Client: The target is a response regulator receiver from Pseudomonadota.

Target sequence: MAASKILVVDDSPVELQHLKGIVEEAGYQVVTASNGKEALEKAKSFHPDVILMDVVMDGVDGFEACRNITSDQSTANIPVFFVTSKNQKADRVWGELQGGKGMITKPYTSDQILQAINEA

Starting minibinder: NNNNASPAGFKKLKKKAKKLVKKVVKAIKKASKGIISDAMLAAIERKLIKEAAEIVDENKAKGDFRGAIEEIQETIPDFLGHIEKYLPEQQ

Co-folded model of the target and the binder:
Amino acid sequence: MAASKILVVDDSPVELQHLKGIVEEAGYQVVTASNGKEALEKAKSFHPDVILMDVVMDGVDGFEACRNITSDQSTANIPVFFVTSKNQKADRVWGELQGGKGMITKPYTSDQILQAINEA
Amino acid sequence: NNNNASPAGFKKLKKKAKKLVKKVVKAIKKASKGIISDAMLAAIERKLIKEAAEIVDENKAKGDFRGAIEEIQETIPDFLGHIEKYLPEQQ
């Protein structure tokens, strides 16, 4: 089944709108969240086909949000891709352990985002 | 430095890195006092061994033996930073 519904999560309004714009321009239906708690809530209510998740957020960060999503029976099957300034190999290992499917390092290109959505 | 590195040297480094990861995981288990499950500890071990092997292979392709060592020595402490919040207070 091809992805059609994307949840985009970032606590920076500028970065959130930038990524939302890329995904909407490609023809996807997009819902946004501005923090990790909202990300889980929206994952449950929106039932996205893919989640694009920033890591660096106050409170519940993207790694914890990913763990919450992948541990919850109702959302465990939703692929999470991190889109983040974190670029250390240890960060990638930790993200995989939280159930993430991959990590795109900021700054990113539209093609990187769209490829991740298509590979999910 | 890496001009003297041999395929055998990189193979030995990979084995040493695997042993180091196993020692680190044992230390995590001891420090966690049961908070981190055995299943999670096994997953950590597998992922870190895989990452260490990839670091060695990437640096072998570049002929950079010292770089392989340095990158492994950086990655383990960076990873422990993520684990720290799951460990009992350090007192």

Consultant: Every structure and effect on binding here comes from computational prediction rather than measurement.

Client: Does I44M, in the binder's second helix, help or hurt binding?

Consultant: It is predicted to help. Methionine keeps isoleucine's contact with target Leu97, while binder Met40 now reaches Leu97 too and binder Leu48 meets target Val93. A flexible, unbranched side chain may let the helix settle against this hydrophobic patch. This mutant becomes the template, the design that further substitutions build on.

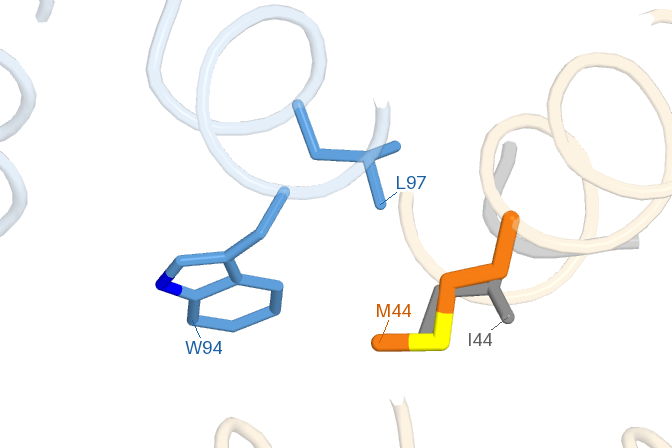
I44M is shown near target Trp94 and Leu97, with the old side chain gray, the new one orange and target residues blue. In every panel, a dashed line is a polar contact in that particular model; a bond that most other predictions lack is treated as absent in the text.

Client: What does E51D, in the same helix, do to target engagement?

Consultant: Much weaker engagement is expected. Binder Glu51 lies against target Lys89 and Val93, and with aspartate the binder cannot be placed reliably. The charge is unchanged, so the shorter reach is the likely problem. The template keeps Glu51.

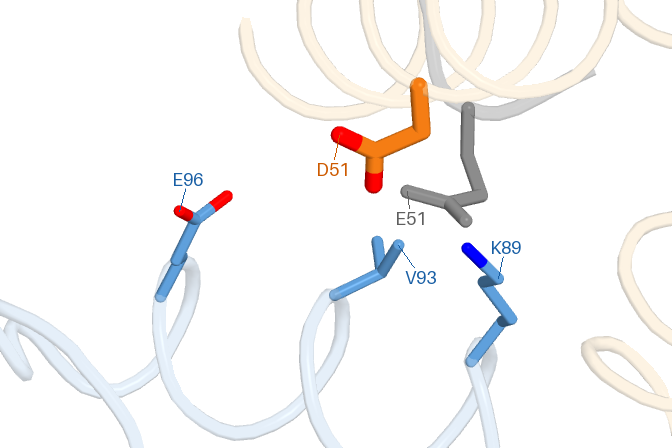
E51D is shown with target Lys89, Val93 and Glu96.

Client: Does F79D+H82M+I83V, in the third helix, raise, lower or preserve binding?

Consultant: It lowers predicted binding sharply. All three original residues touch target Trp94. Binder Phe79 also covers target Val93 and Leu97, while binder His82 meets target Phe63 and hydrogen-bonds to Asp91. No convincing complex forms for the mutant. Burying aspartate in a hydrophobic patch could be costly, but the three effects cannot be separated. The template stands.

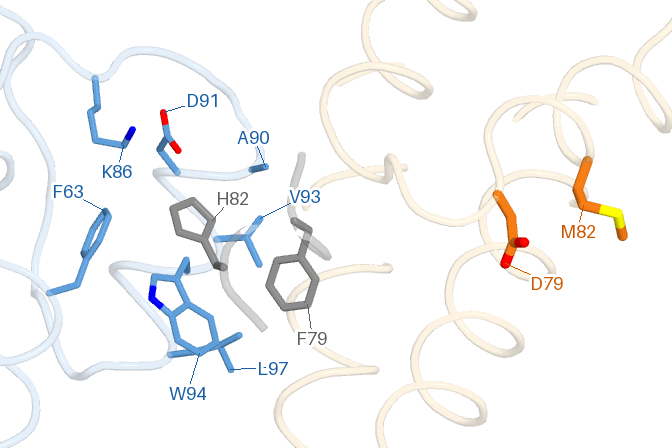
H82M and F79D are laid onto the earlier design's pose near target Phe63, Asp91, Val93, Trp94 and Leu97.

Client: I only have budget for mutants that improve binding. Does E58Q, in the second helix, qualify?

Consultant: It doesn't; computed binding goes down. Binder Glu58 forms a salt bridge with target Lys89, whereas glutamine only grazes it. The two side chains are similar in size, which suggests that the negative charge matters. Glu58 stays.

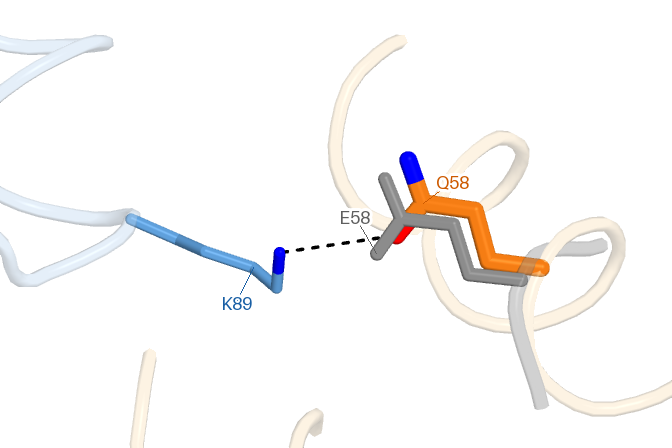
E58Q is shown with target Lys89.

Client: Give a verdict on K47I+E51R+E71F, spanning the second and third helices: tighter, looser or the same?

Consultant: Far looser, as modelled, with no dependable placement on the target. In the template, binder Lys47 pairs with target Glu96, and binder Glu71 with target Lys89. The mutant removes both binder charges and puts arginine at position 51, beside that same target lysine. Lost attraction and added repulsion may both contribute. None of these is kept.

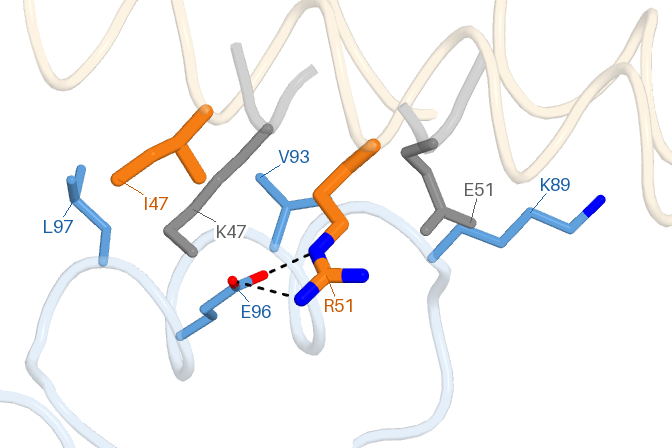
K47I and E51R are shown with target Lys89, Val93, Glu96 and Leu97.

Client: Does H82L, in the third helix, hurt or help?

Consultant: It hurts predicted binding. Leucine touches target Ala90, Asp91 and Trp94, but lacks histidine's hydrogen bond to Asp91 and its contact with Phe63. The surroundings shift too: binder Met44 moves from target Leu97 to Trp94, binder Met40 and Thr75 lose target Leu97 and Ala90 respectively, and binder Tyr86 gains a hydrogen bond to target Asp61. Hydrophobic packing alone seems a poor replacement at this partly polar spot, so His82 stays.

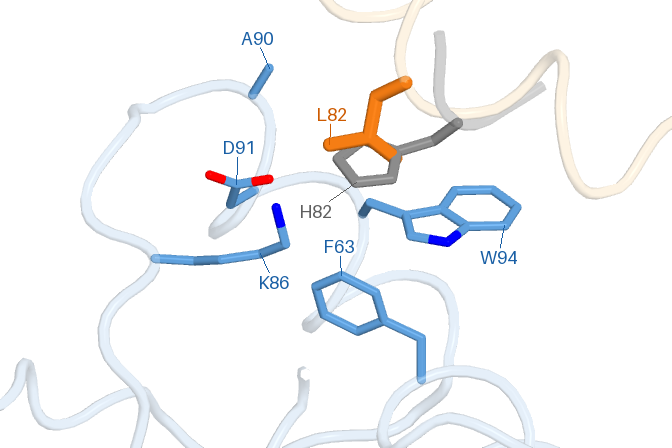
H82L is shown with target Phe63, Ala90, Asp91 and Trp94.

Client: How would M44E+H82R, with one substitution in each of those helices, affect engagement?

Consultant: The prediction is much weaker engagement, with no well-defined complex. Glutamate puts a charge where binder Met44 rests on target Leu97. Arginine could in principle pair with target Asp91, but may fit poorly where binder His82 sits against two aromatic rings. Either substitution could be responsible, and the template is unchanged.

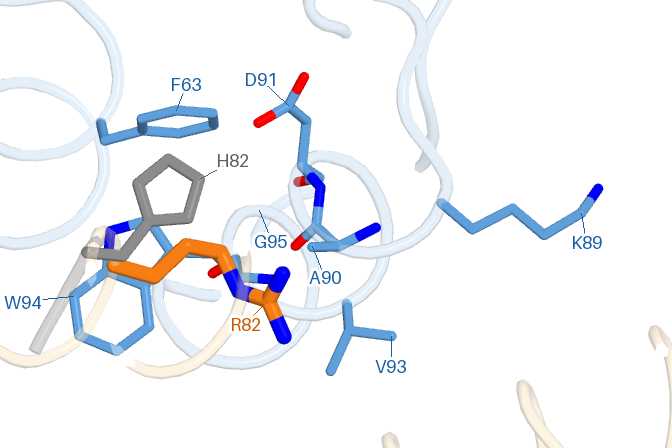
H82R is laid onto the earlier design's pose near target Phe63, Asp91 and Trp94.

Client: Is binding raised, lowered or preserved by K47W, in the second helix?

Consultant: It is predicted to be greatly lowered. Binder Lys47 lies along target Glu96 and Leu97 and forms a salt bridge with the glutamate. The mutant has no trustworthy bound arrangement. Lysine's slim hydrocarbon stem and charged tip probably suit this boundary between hydrophobic and acidic surfaces better than a bulky neutral ring does. Lys47 stays.

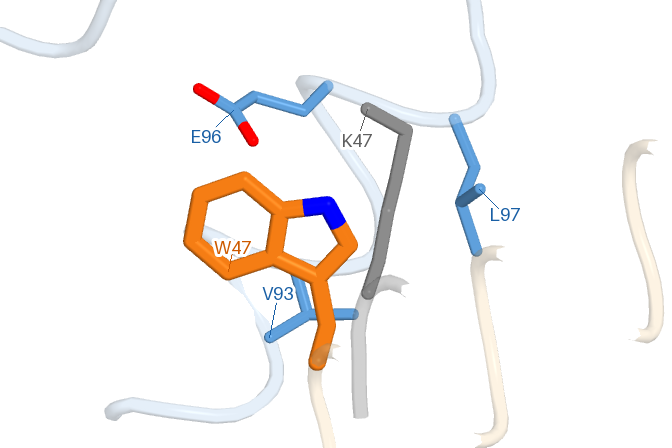
K47W is shown with target Val93, Glu96 and Leu97.

Client: Does M40F+H82P, in the second and third helices, earn a place in my budget?

Consultant: It doesn't; modelled binding falls steeply, and the binder's position becomes uncertain. Phenylalanine replaces a methionine that touches target Leu97. Proline removes histidine's hydrogen bond to target Asp91 and tends to disrupt helices. That makes it a suspect, though this pair alone cannot settle the matter. The template stands.

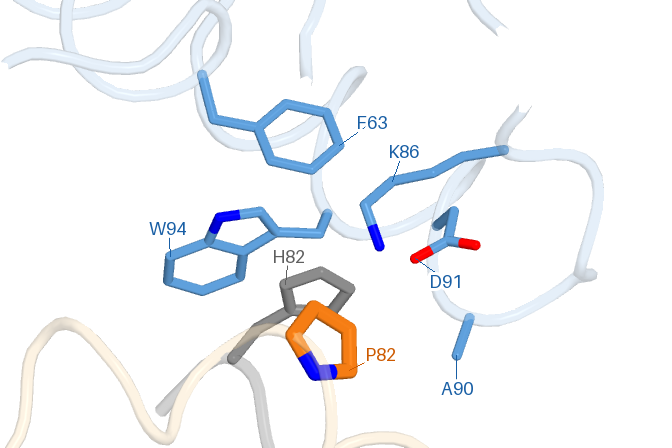
H82P is shown with target Phe63, Asp91 and Trp94.

Client: And M40F alone: tighter, looser or the same?

Consultant: Tighter, by prediction. Binder Phe40 keeps methionine's contact with target Leu97 and adds Trp94, so the ring plausibly covers more of the hydrophobic patch. This also points to H82P as the damaging half of the previous pair. M40F joins I44M in the template.

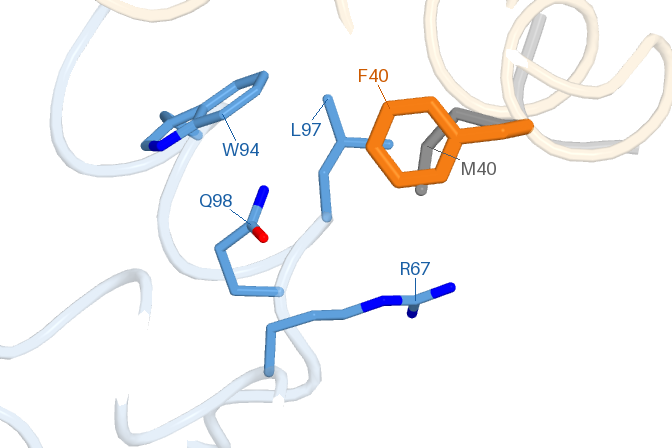
M40F is shown with target Arg67, Trp94, Leu97 and Gln98.

Client: Say whether K47H+D78Y, in the second and third helices, helps or hurts.

Consultant: It hurts computed binding badly. Binder His47 still touches target Glu96 and Leu97, but a hydrogen bond replaces the salt bridge. Binder Asp78 only brushes target Gln88 and Ala90, whereas tyrosine rests on both and hydrogen-bonds to Asp91. Binder Glu71 also loses its packing against target Lys89. The missing salt bridge may outweigh the new contacts, but neither substitution is isolated, and neither is kept.

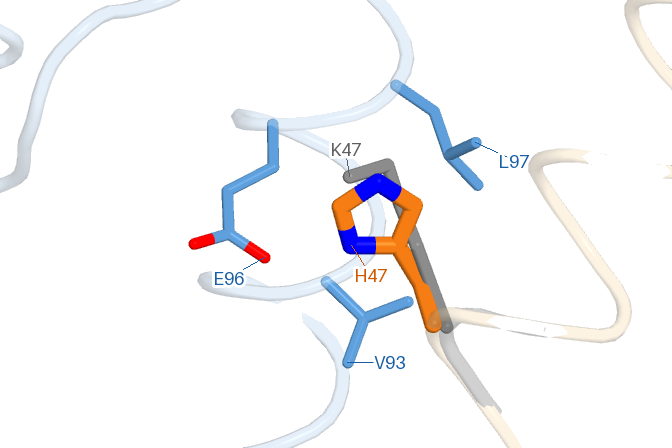
K47H is shown with target Val93, Glu96 and Leu97.

Client: What is the consequence of M44W, in the second helix, for engagement?

Consultant: Engagement is expected to be far weaker. Binder Met44 sits against target Leu97, and tryptophan leaves no credible docked structure. With methionine also favored over isoleucine, shape and flexibility seem to count here beyond hydrophobicity alone. Met44 stays.

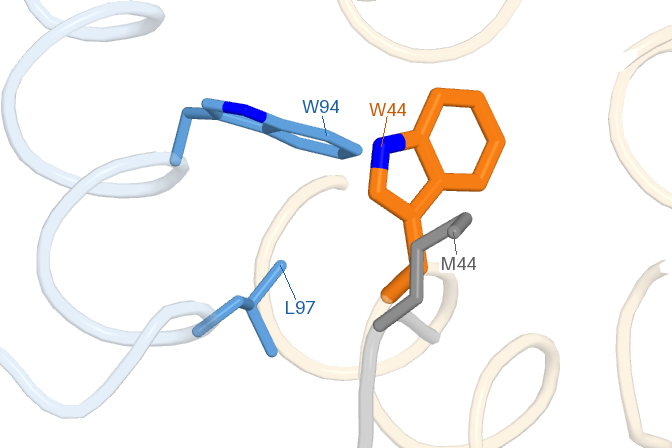
M44W is shown with target Trp94 and Leu97.

Client: Does E71R, in the third helix, raise, lower or preserve binding?

Consultant: It lowers predicted binding. Binder Glu71 has a salt bridge with target Lys89, while arginine makes no lasting contact with the target, as might follow from like charges repelling. Binder Glu51 picks up a salt bridge to that lysine, apparently without making up the loss. The template keeps Glu71.

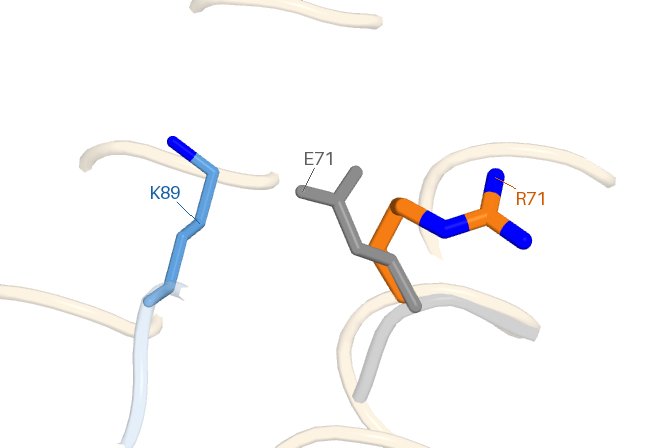
E71R is shown with target Lys89.

Client: Does I55Y, in the second helix, qualify for my budget?

Consultant: It doesn't; computed binding drops a long way. Binder Ile55 leans on target Lys89, and the mutant cannot be positioned with any certainty. A large ring may crowd the lysine where the binder's glutamates gather around it. Ile55 stays.

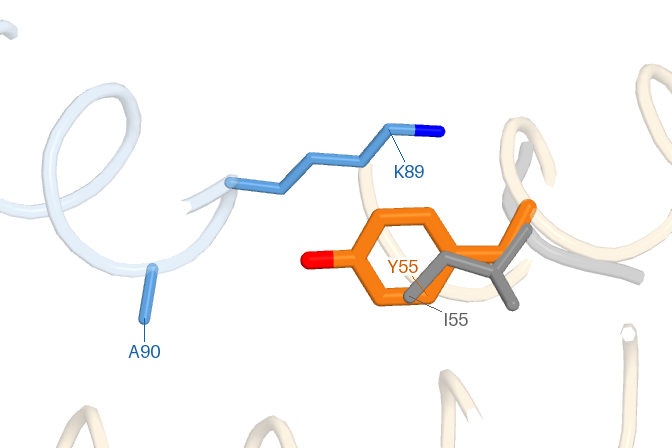
I55Y is shown with target Lys89 and Ala90.

Client: What is the verdict on D78W+H82E, both in the third helix?

Consultant: Much looser in the prediction, with no reliable binding mode. Tryptophan adds bulk where binder Asp78 hardly reaches target Gln88 and Ala90. Glutamate at binder position 82 replaces a hydrogen-bond partner of target Asp91 with a charge that could repel it. Their separate effects are unknown, and the template stands.

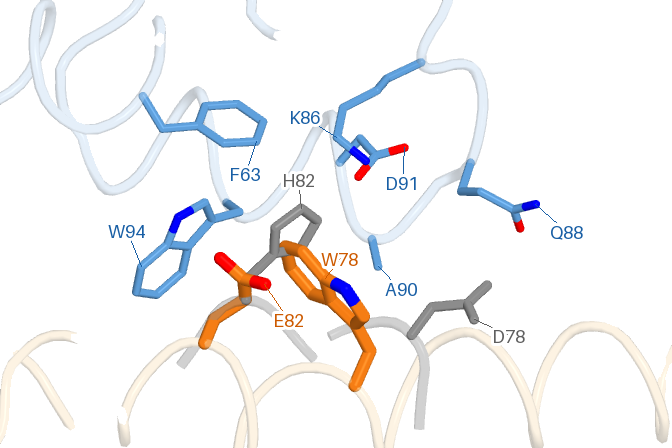
H82E and D78W are shown with target Phe63, Gln88, Ala90, Asp91 and Trp94.

Client: Does P77E+D78Q, in that same helix, help or hurt?

Consultant: It helps, as modelled. Neither proline nor glutamate at binder position 77 holds a target contact. Binder Gln78 rests against target Gln88, which aspartate only skims, and binder Thr75 gains contact with target Lys89. Removing proline may steady the helix, and glutamine offers more reach, but the credit belongs to the pair. Both enter the template.

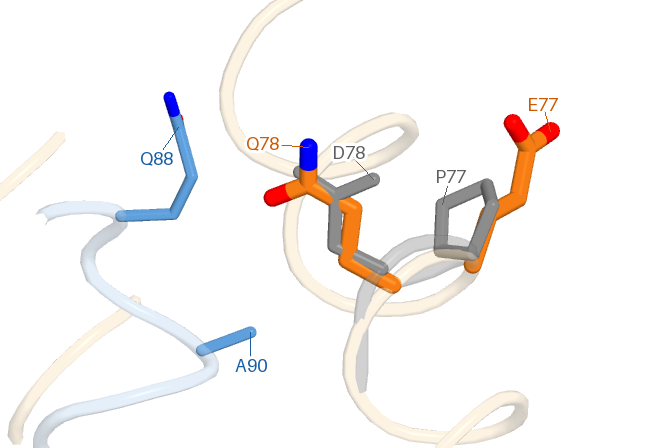
D78Q and P77E are shown with target Gln88 and Ala90.

Client: What happens to engagement with G9S, in the first helix?

Consultant: Essentially no change is predicted. Neither glycine nor serine makes a persistent contact with the target from this position, which fits the flat result. The template keeps Gly9.

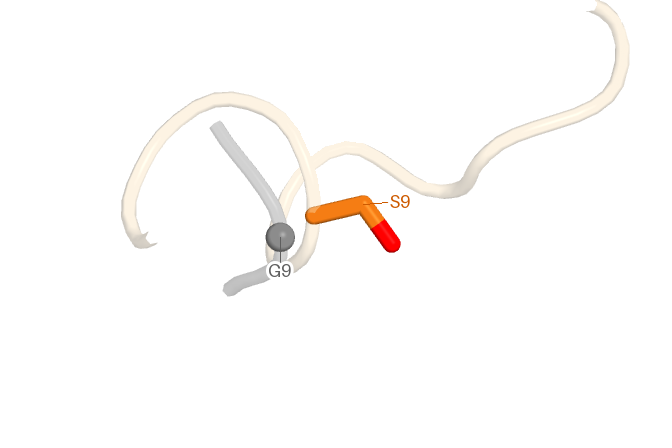
G9S is shown with no target residue close enough to draw.

Client: Does N59F+Q73E+P88K, across the second and third helices, raise, lower or preserve binding?

Consultant: It raises predicted binding. None of these positions consistently touches the target, before or after. Elsewhere, binder His82 gains contact with target Ala90, and binder Tyr86 with target Arg67, while binder Glu89 comes near the like-charged target Asp61. An indirect effect on helix shape is possible, but the contacts give no clear explanation. All three enter the template.

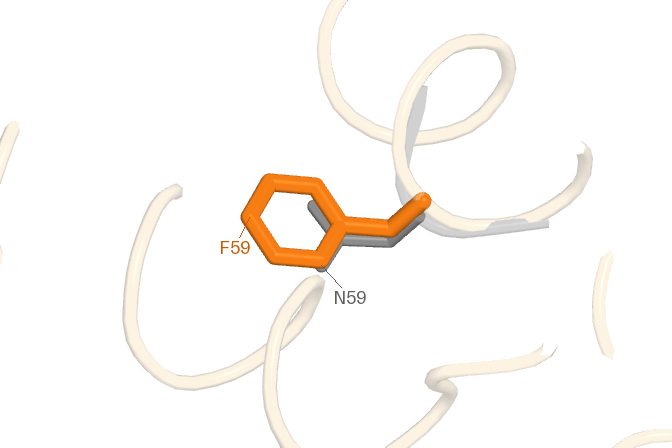
N59F is shown with no target residue near enough to draw.

Client: On this template, does I55Y in the second helix merit my budget?

Consultant: It doesn't; modelled binding goes down. Tyrosine touches target Lys89, as isoleucine does, but binder Glu71 loses its packing and salt bridge with that lysine, and binder Leu48 loses target Val93. Crowding by the ring would fit the results on both templates. Ile55 stays.

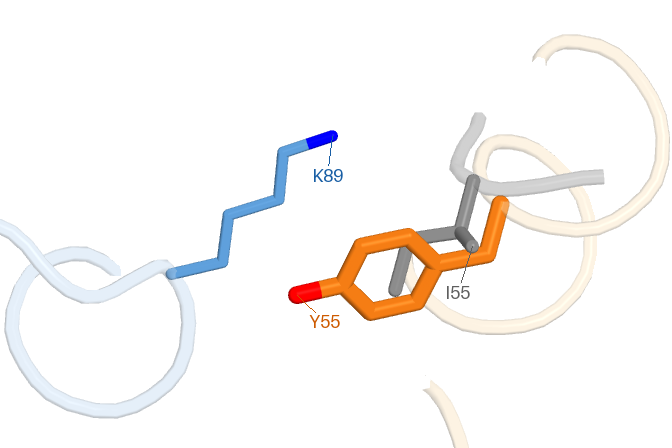
I55Y is shown with target Lys89.

Client: Which design is best overall?

Consultant: The current template, carrying M40F+I44M+N59F+Q73E+P77E+D78Q+P88K. It is predicted to bind far better than the starting design, and its interface is modelled with confidence.

Final sequence: NNNNASPAGFKKLKKKAKKLVKKVVKAIKKASKGIISDAFLAAMERKLIKEAAEIVDEFKAKGDFRGAIEEIEETIEQFLGHIEKYLKEQQ

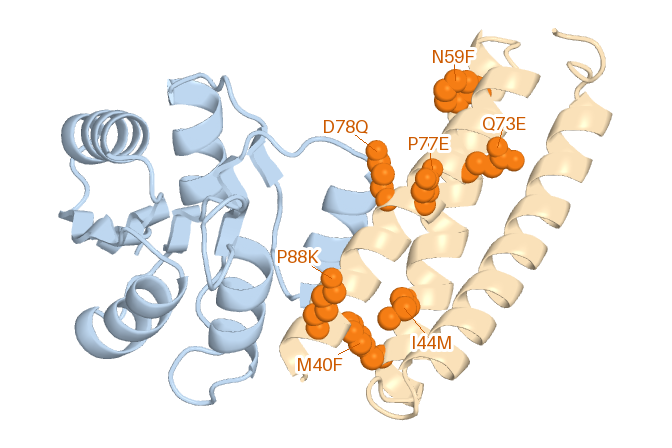
The whole final complex is shown with the target pale blue, the binder pale orange and side chains that differ from the start as orange spheres.

Client: What does this target want from a binder?

Consultant: The predictions favor two helices covering target Val93, Trp94 and Leu97 with well-fitted hydrophobic side chains. On the binder, that means aromatic Phe40 and Phe79, flexible Met44, and Leu48, Ile83 and Tyr86 alongside. Binder His82 appears suited to combining aromatic packing with a hydrogen bond to target Asp91.

Around that patch, they favor complementary charges. Target Lys89 takes salt bridges from binder Glu58 and Glu71, with the full length of Glu51 and a compact Ile55 against it, while target Glu96 pairs with binder Lys47. The final model also pairs binder Lys85 with target Asp61 and binder Glu89 with target Arg67, though no mutant tests those links.

The predictions argue against neutralizing or reversing the charges at binder positions 47, 58 and 71, shortening Glu51, replacing His82, or putting large rings at 44 and 55. Charges on the hydrophobic patch and prolines in the third helix also look unfavorable, though that evidence comes from combined substitutions.